The target, an IPExxxVDY family protein from a Bacteroidales bacterium, asks a binder to handle two kinds of chemistry at once. Near its N terminus, a loop alternates greasy side chains with polar ones and offers backbone groups for hydrogen bonding. Nearby, a helical surface mixes acidic residues with tyrosines.

The target sequence: MAKKISLKLGYESPFTVFSVFTSEKEYRLAWLINQQLGIELKRIADYSHYFSESQSGYFPIYRHHYKQYRMQMFLLGNKGEEGPIVNSSPVPDFLILFWNRSGLFDLKQFQKDVKKIQQVQTLVELNQKTLAKHEDFFYGLEYFLTEQKVI

The starting design, a 69-residue minibinder: SEEEERREAIEQLRRFFEESGVNLEAAYEAAEKKGLSVEGFSAARLRRYRSGKELEFVRRKILERLEAQ

Predicted complex (target, then binder):
């Protein structure tokens, strides 16, 4: 009789992720965040996301390098004509992702500052359970960012 | 012990993924046939349409998770 073993490996995302709800376009949101936080989100090559072999889309992505924390911040469009990357309820308009987030970075102050932007309706941190549901996306995004040499 | 069984299962799964090359779906299916599985993980997720370079990247990430156990 064959013994069956089901392993719990758990996915721990290397990203800290926030969903952003707004009616603004990506270029406008990036500008508003730059003004509010005093940073320089700059557009990089569009992220190519694959939903399936025959269904893909391009999503705008902006990057800011926090040199003092050795971490990266990204603003990524979540909605496209082929559907959203993160399909939650409600569906976020944008994602803010931190790579290699430093414990010295004041994440609470970041959230307070972004929430001061009147055009930002809601900012919500995604928990690890939600991140684990999208591990294929995070692998693909990590690969893309590695190839762009920004992580 | 349960811990010993877990370690052995992780090592067997690691070998399946190491020996698969880029054929990760077949490796995972072979492991499942031997009664080894990962909760919330399926062969269908490995079918994601990736270039050979991306598949190798994903393979290394899975192996890193297994070694971190």
């Amino acid at each position: 009789m064959a013994k069956k073993i089901s392993l719990k490996l758990g996915y721990e995302s290397p990203f800290t992720v926030f969903s952003v709800f707004t009616s603004e376009k990506e270029y406008r949101l990036a500008w508003l965040i730059n003004q509010q936080l005093g940073i320089e989100l700059k557009r990089i090559a569009d992220y190519s996301h694959y939903f399936s072999e025959s269904q893909s889309g391009y999503f705008p992505i902006y990057r800011h390098h926090y040199k003092q924390y050795r971490m990266q911040m990204f603003l990524l469009g979540n909605k496209g004509e082929e559907g959203p990357i993160v399909n939650s309820s409600p569906v976020p308009d944008f994602l803010i992702l931190f790579w290699n987030r430093s414990g010295l970075f004041d994440l609470k102050q970041f959230q307070k500052d972004v929430k001061k932007i009147q055009q930002v309706q809601t900012l919500v941190e995604l928990n690890q359970k939600t991140l684990a549901k999208h591990e294929d996306f995070f692998y693909g995004l990590e690969y893309f960012l590695t190839e762009q040499k920004v992580i | 012990s349960e811990e010993e069984e877990r370690r052995e299962a992780i090592e067997q799964l690691r070998r399946f993924f190491e020996e698969s090359g880029v054929n990760l779906e077949a490796a995972y299916e072979a492991a499942e046939k031997k009664g080894l599985s990962v909760e919330g993980f399926s062969a269908a997720r490995l079918r994601r349409y990736r270039s050979g370079k991306e598949l190798e990247f994903v393979r290394r990430k899975i192996l890193e998770r297994l070694e971190a156990q």

Every structure and outcome here is a computer model's judgment of the interface, and none was measured in a lab. Each design is made from the best design so far and compared with it, and edits carry forward only where stated. Target residues are always labelled as such; all others belong to the binder.

The first design combines G35->V and Q69->Y. G35, in a loop, pairs its backbone with that of target I5, while the terminal Q69 rests against target L9 and hydrogen-bonds to its backbone. The design ranks worse, and its placement on the target is uncertain. Valine may resist a backbone shape that glycine allows, but either edit could be responsible.

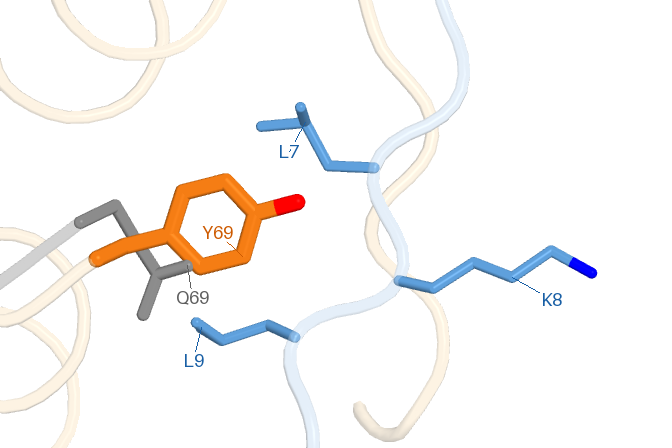
Q69->Y beside target L7, K8 and L9, with the old side chain gray, the new one orange and target residues blue. Here and below, any dashes link polar atoms that lie close in one sampled model; the text follows the consensus of the predictions, so the two can differ.

Next come V38->L and E39->D in the same loop. V38 touches target L9, and E39 lies against target K8 while pairing backbones with target L7. This also ranks worse. L38 shifts to target L7, D39 adds a backbone bond to target L9, and R6 loses its bond to target K8. The contacts are reshuffled without clearly explaining the decline.

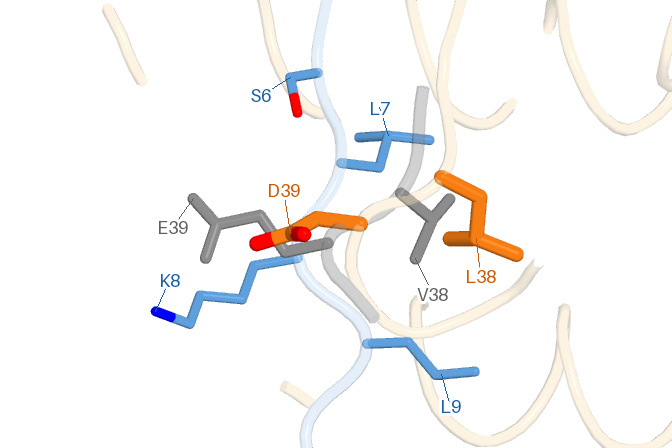
V38->L and E39->D with target S6 through L9.

V38->S is then paired with F57->R. The valine contacts target L9, and F57, on helix 4, lies against target E142 and Y143. The result ranks far worse, with no reliable docked arrangement. Both edits replace a hydrophobic contact with a polar group, which probably makes burial less favorable.

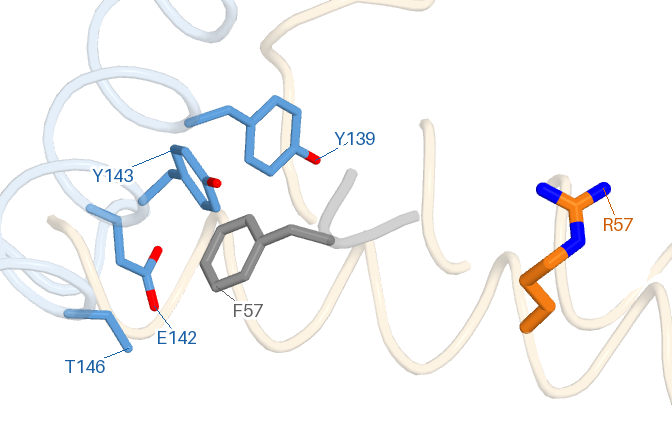
F57->R laid onto the earlier design's pose, near target Y139, E142, Y143 and T146.

R50->A shortens a loop residue that has no consistent partner on the target. The design ranks worse. Alanine finds no partner either, and among several shifts elsewhere, R65 loses its salt bridge to target E135. Removing a positive charge may reduce attraction to the acidic surface, though no direct contact shows this.

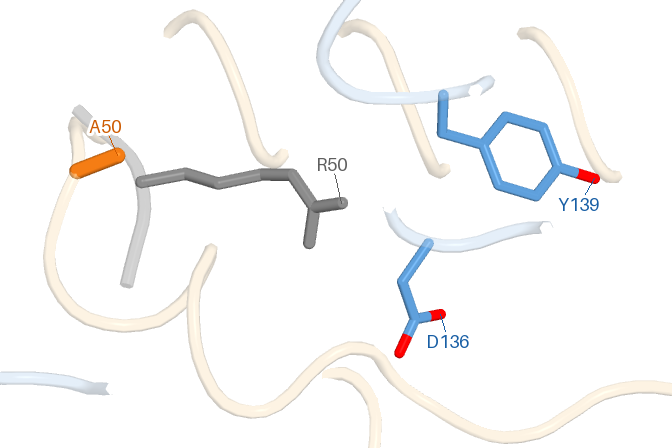
R50->A with target D136 and Y139.

Another design makes S37->D and Q69->M. S37 pairs backbones with target I5 and L7 and hydrogen-bonds to target S6, while Q69 contacts target L9. The ranking is about the same. D37 keeps the backbone pairing and M69 moves to target L7, suggesting that the main chain at position 37 matters more than the bond to target S6.

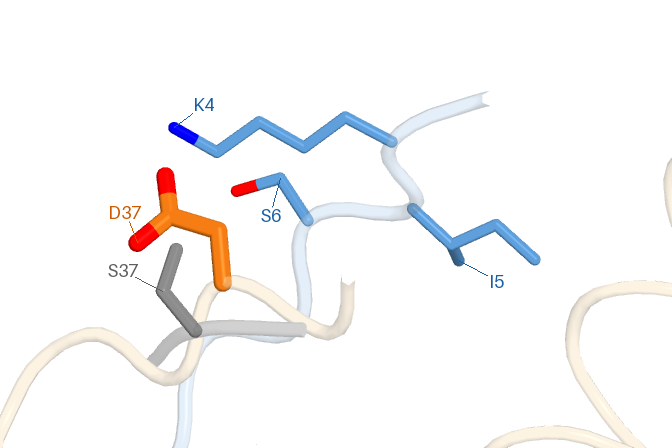
S37->D beside target K4, I5 and S6.

L66->I alters a helix 4 residue that leans on target L9. It ranks better and is carried forward. I66 only grazes target L9, while R47 gains a salt bridge to target E53. Moving the side chain's branch point may subtly reseat the binder, since the local contact does not explain the gain.

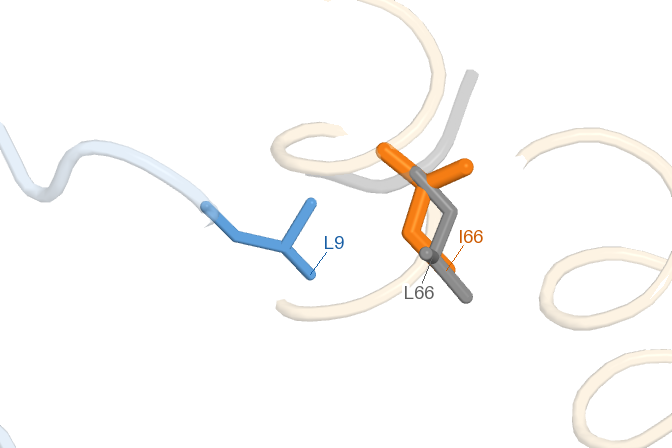
L66->I next to target L9.

V38->P and E39->F revisit the valine against target L9 and the glutamate alongside target L7 and K8. The pair ranks better, and both edits are kept. P38 touches target L9 and forms a backbone bond with it, whereas F39 just brushes target L9 and E135. L13 now reaches target L9, and F41 reaches target E135. Proline's ring restricts the backbone and may hold its carbonyl ready for bonding as leucine and serine would not, but its effect cannot be separated from that of F39.

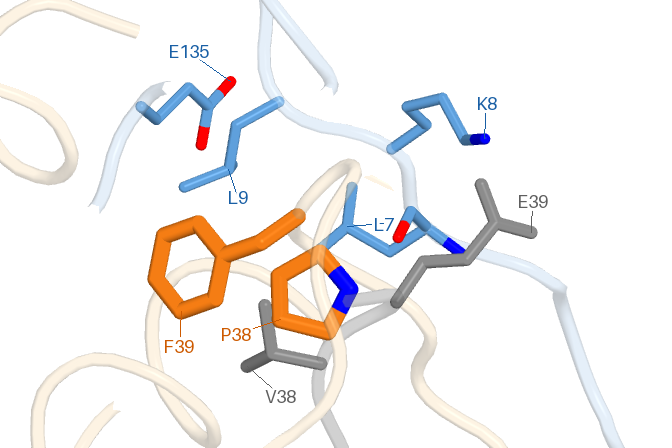
V38->P and E39->F among target L7, K8, L9 and E135.

The next edits are S37->A and E54->D. At this point S37 pairs backbones with target L7, and E54, on helix 4, rests on target Y143. This ranks far worse. A37 makes only glancing contact with target L7 and K8. D54 still meets target Y143, but K53 loses its salt bridge to target E147. Since aspartate was tolerated at position 37, a polar side chain may help shape that loop, although the shorter acid at 54 could also be costly.

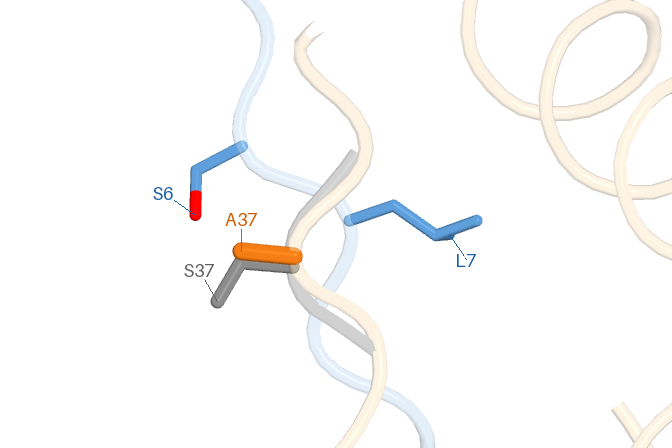
S37->A beside target S6 and L7.

G40->R arrives together with R65->K. G40 skims target A132, K133 and E135. R65 bonds to the backbone of target L9 and G10, touches target Y11, hydrogen-bonds to target Y139 and forms a salt bridge with target E135. Ranking better, this becomes the best design so far. R40 lies against target K8 and A132 and bonds to the backbone of target L9. K65 retains contact with target L9, G10 and E135, and G35 regains a backbone bond to target I5. R40 plausibly ties the two parts of the site together, though neither edit is tested alone.

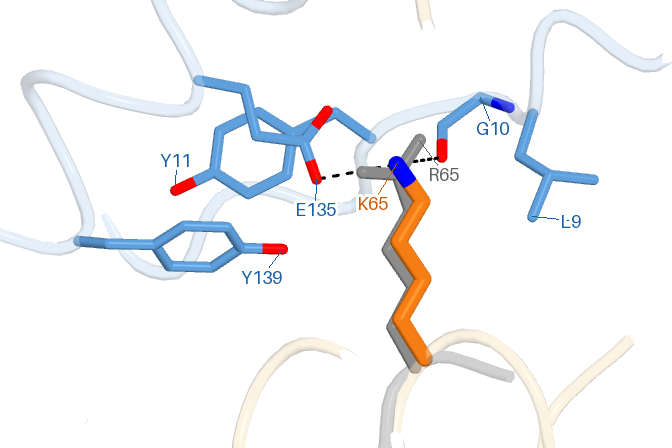
R65->K with target L9, G10, Y11, E135 and Y139.

K33->Q and L36->A change a helix 2 lysine with no stable target contact and a loop leucine that only brushes target I5. The design ranks far worse and cannot be placed with confidence. Such sparse contacts do not explain the drop; perhaps the leucine supports the binder's own loop, or the lysine's charge helps at a distance.

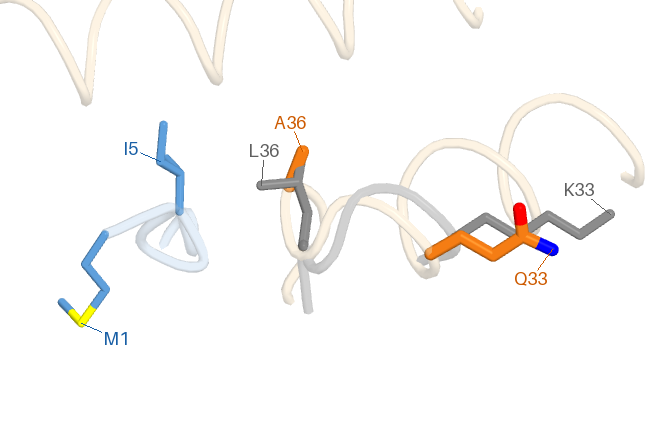
K33->Q and L36->A with target M1 and I5.

F41->M and F57->Y edit two rings, the first against target E135 and D136, the second against target E142 and Y143. Together they rank far worse. M41 keeps only target D136, while Y57 holds its contacts and adds a hydrogen bond to target E142. E5, G35 and S37 each lose a bond to the target's N-terminal loop. One new hydrogen bond apparently cannot offset losses spread across the interface.

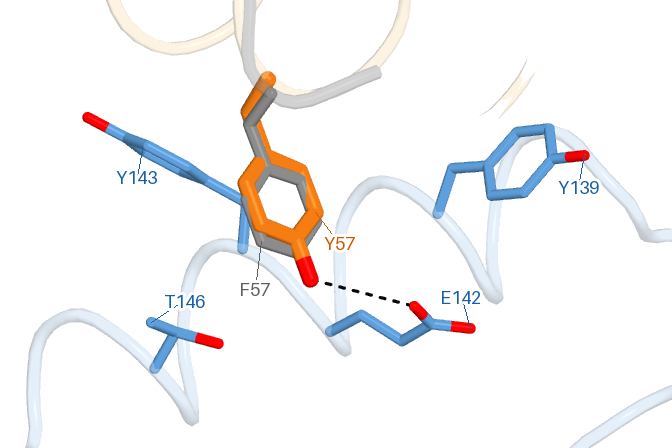
F57->Y near target Y139, E142, Y143 and T146.

Then come R48->M and Y49->D. R48, on helix 3, hydrogen-bonds to target H49 and Y50 and forms a salt bridge with target D136, whose backbone also bonds to the binder's Y49. This design ranks far worse, leaving the binding geometry unresolved. Removing a positive charge and adding a negative one near an aspartate likely turns attraction into repulsion.

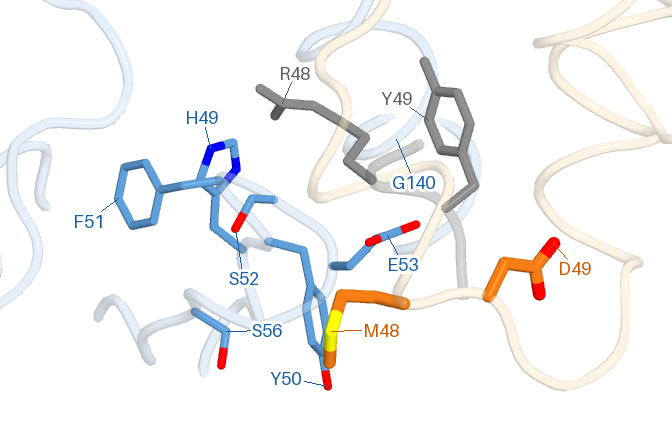
R48->M and Y49->D laid onto the earlier design's pose, near target H49 through E53 and G140.

F39->Y is combined with K65->R. F39 lightly contacts target K8 and E135, and K65 engages target L9, G10 and E135. The combination ranks far worse. Y39 settles against target E135 and R65 recovers target Y11 and Y139, but E5, G35 and S37 again lose bonds to the target's loop. The new arrangement may pull the binder out of alignment there.

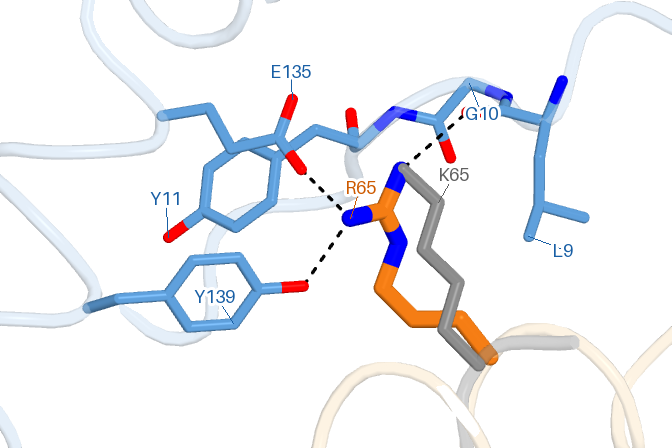
K65->R among target L9, G10, Y11, E135 and Y139.

K65->R, at that same contact site, is also tried with L13->I, which changes a helix 1 residue touching target L9. The ranking is essentially unchanged. I13 moves to target L7, and R65 keeps the salt bridge to target E135. This casts suspicion on F39->Y in the previous design, unless I13 compensates for the arginine here.

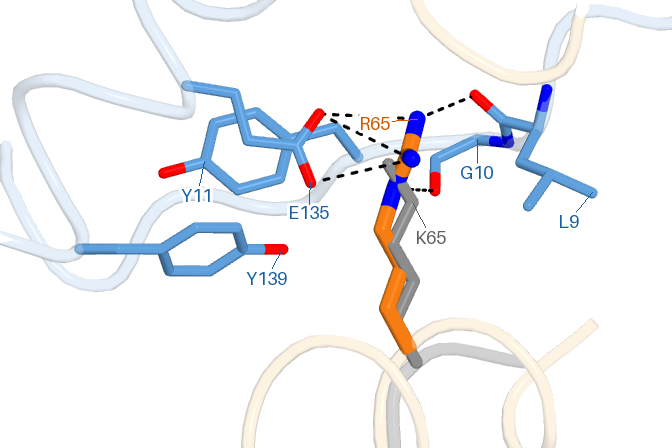
K65->R with target L9 through Y11, E135 and Y139.

K65->Y and I66->V replace the lysine that bridges to target E135 and the isoleucine at the edge of target L9. The result ranks far worse. V66 remains marginal, while Y65 lies against target E12 and makes none of the lysine's contacts. Loss of the positive charge that lysine and arginine share is a likely cause, though the valine may contribute.

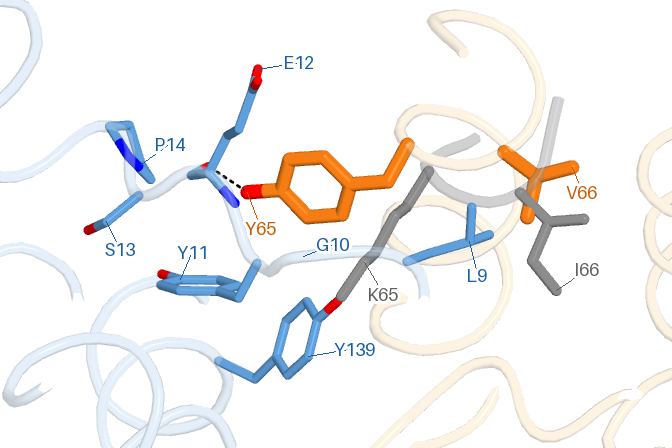
K65->Y and I66->V beside target L9 through P14 and Y139.

K61->R and I62->K alter helix 4 neighbors that both rest on target Y139, with K61 also forming a salt bridge to target E142. They rank far worse, and no dependable complex emerges. A charge at position 62 may disrupt hydrophobic packing around the tyrosine, but the bulkier arginine could also interfere.

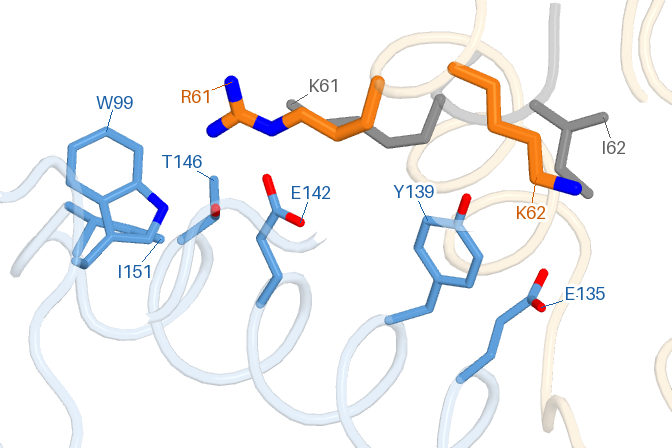
K61->R and I62->K near target E135, Y139, E142 and T146.

R6->S trims a helix 1 arginine that lies along target L7 and bonds to its backbone. It ranks about level with the best design so far. S6 has no lasting target contact, S37 loses its bond to target K8, and K61 adds packing against target E142. The arginine's contacts appear dispensable in this setting.

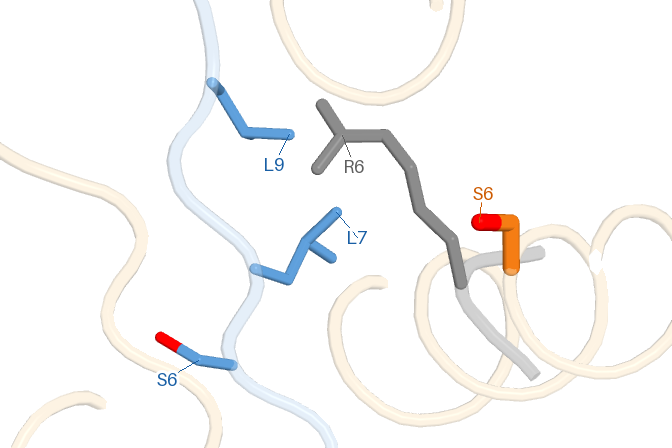
R6->S with target S6, L7 and L9.

The best design overall carries V38->P, E39->F, G40->R, R65->K and L66->I. It ranks far better than the start, and its interface is predicted with confidence.

Its sequence: SEEEERREAIEQLRRFFEESGVNLEAAYEAAEKKGLSPFRFSAARLRRYRSGKELEFVRRKILEKIEAQ

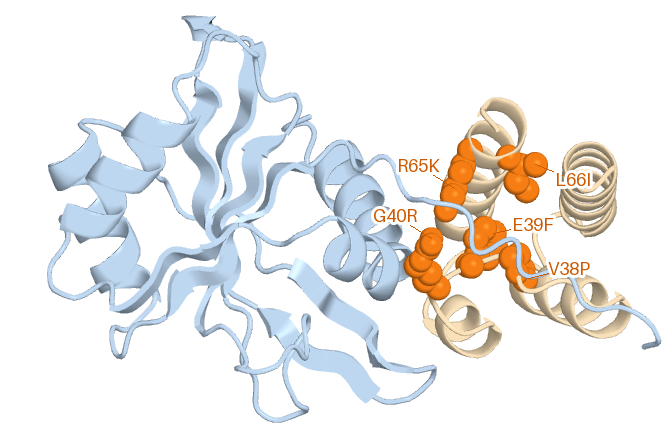
The whole final complex, with the target pale blue, the binder pale orange and side chains that differ from the start as orange spheres.

The predictions favor a binder that holds the target's loop and helical surface together. Along target I5 to L9, they favor backbone pairing through G35, a polar residue at 37 and P38, with hydrophobic support from A9, I10 and L13. R40 spans the two regions, F41 covers target E135 and D136, and isoleucine is preferred to leucine at 66. Around target Y139 and Y143, the favored surface is hydrophobic, built from F57, V58 and I62. Positive side chains answer the acids: R45 and R48 for target D136, K53 for target E147, K61 for target E142, and lysine or arginine at 65 for target E135.

Because most edits came in pairs, the cautions for individual positions are tentative. The predictions argue against putting charges at 57 or 62, removing positive charge at 48, 50 or 65, placing an acid at 49, shrinking L36, or adding hydroxyls to F39 and F57. Above all, they favor edits that preserve both the backbone pairing along the target's loop and the charge match to its helical surface.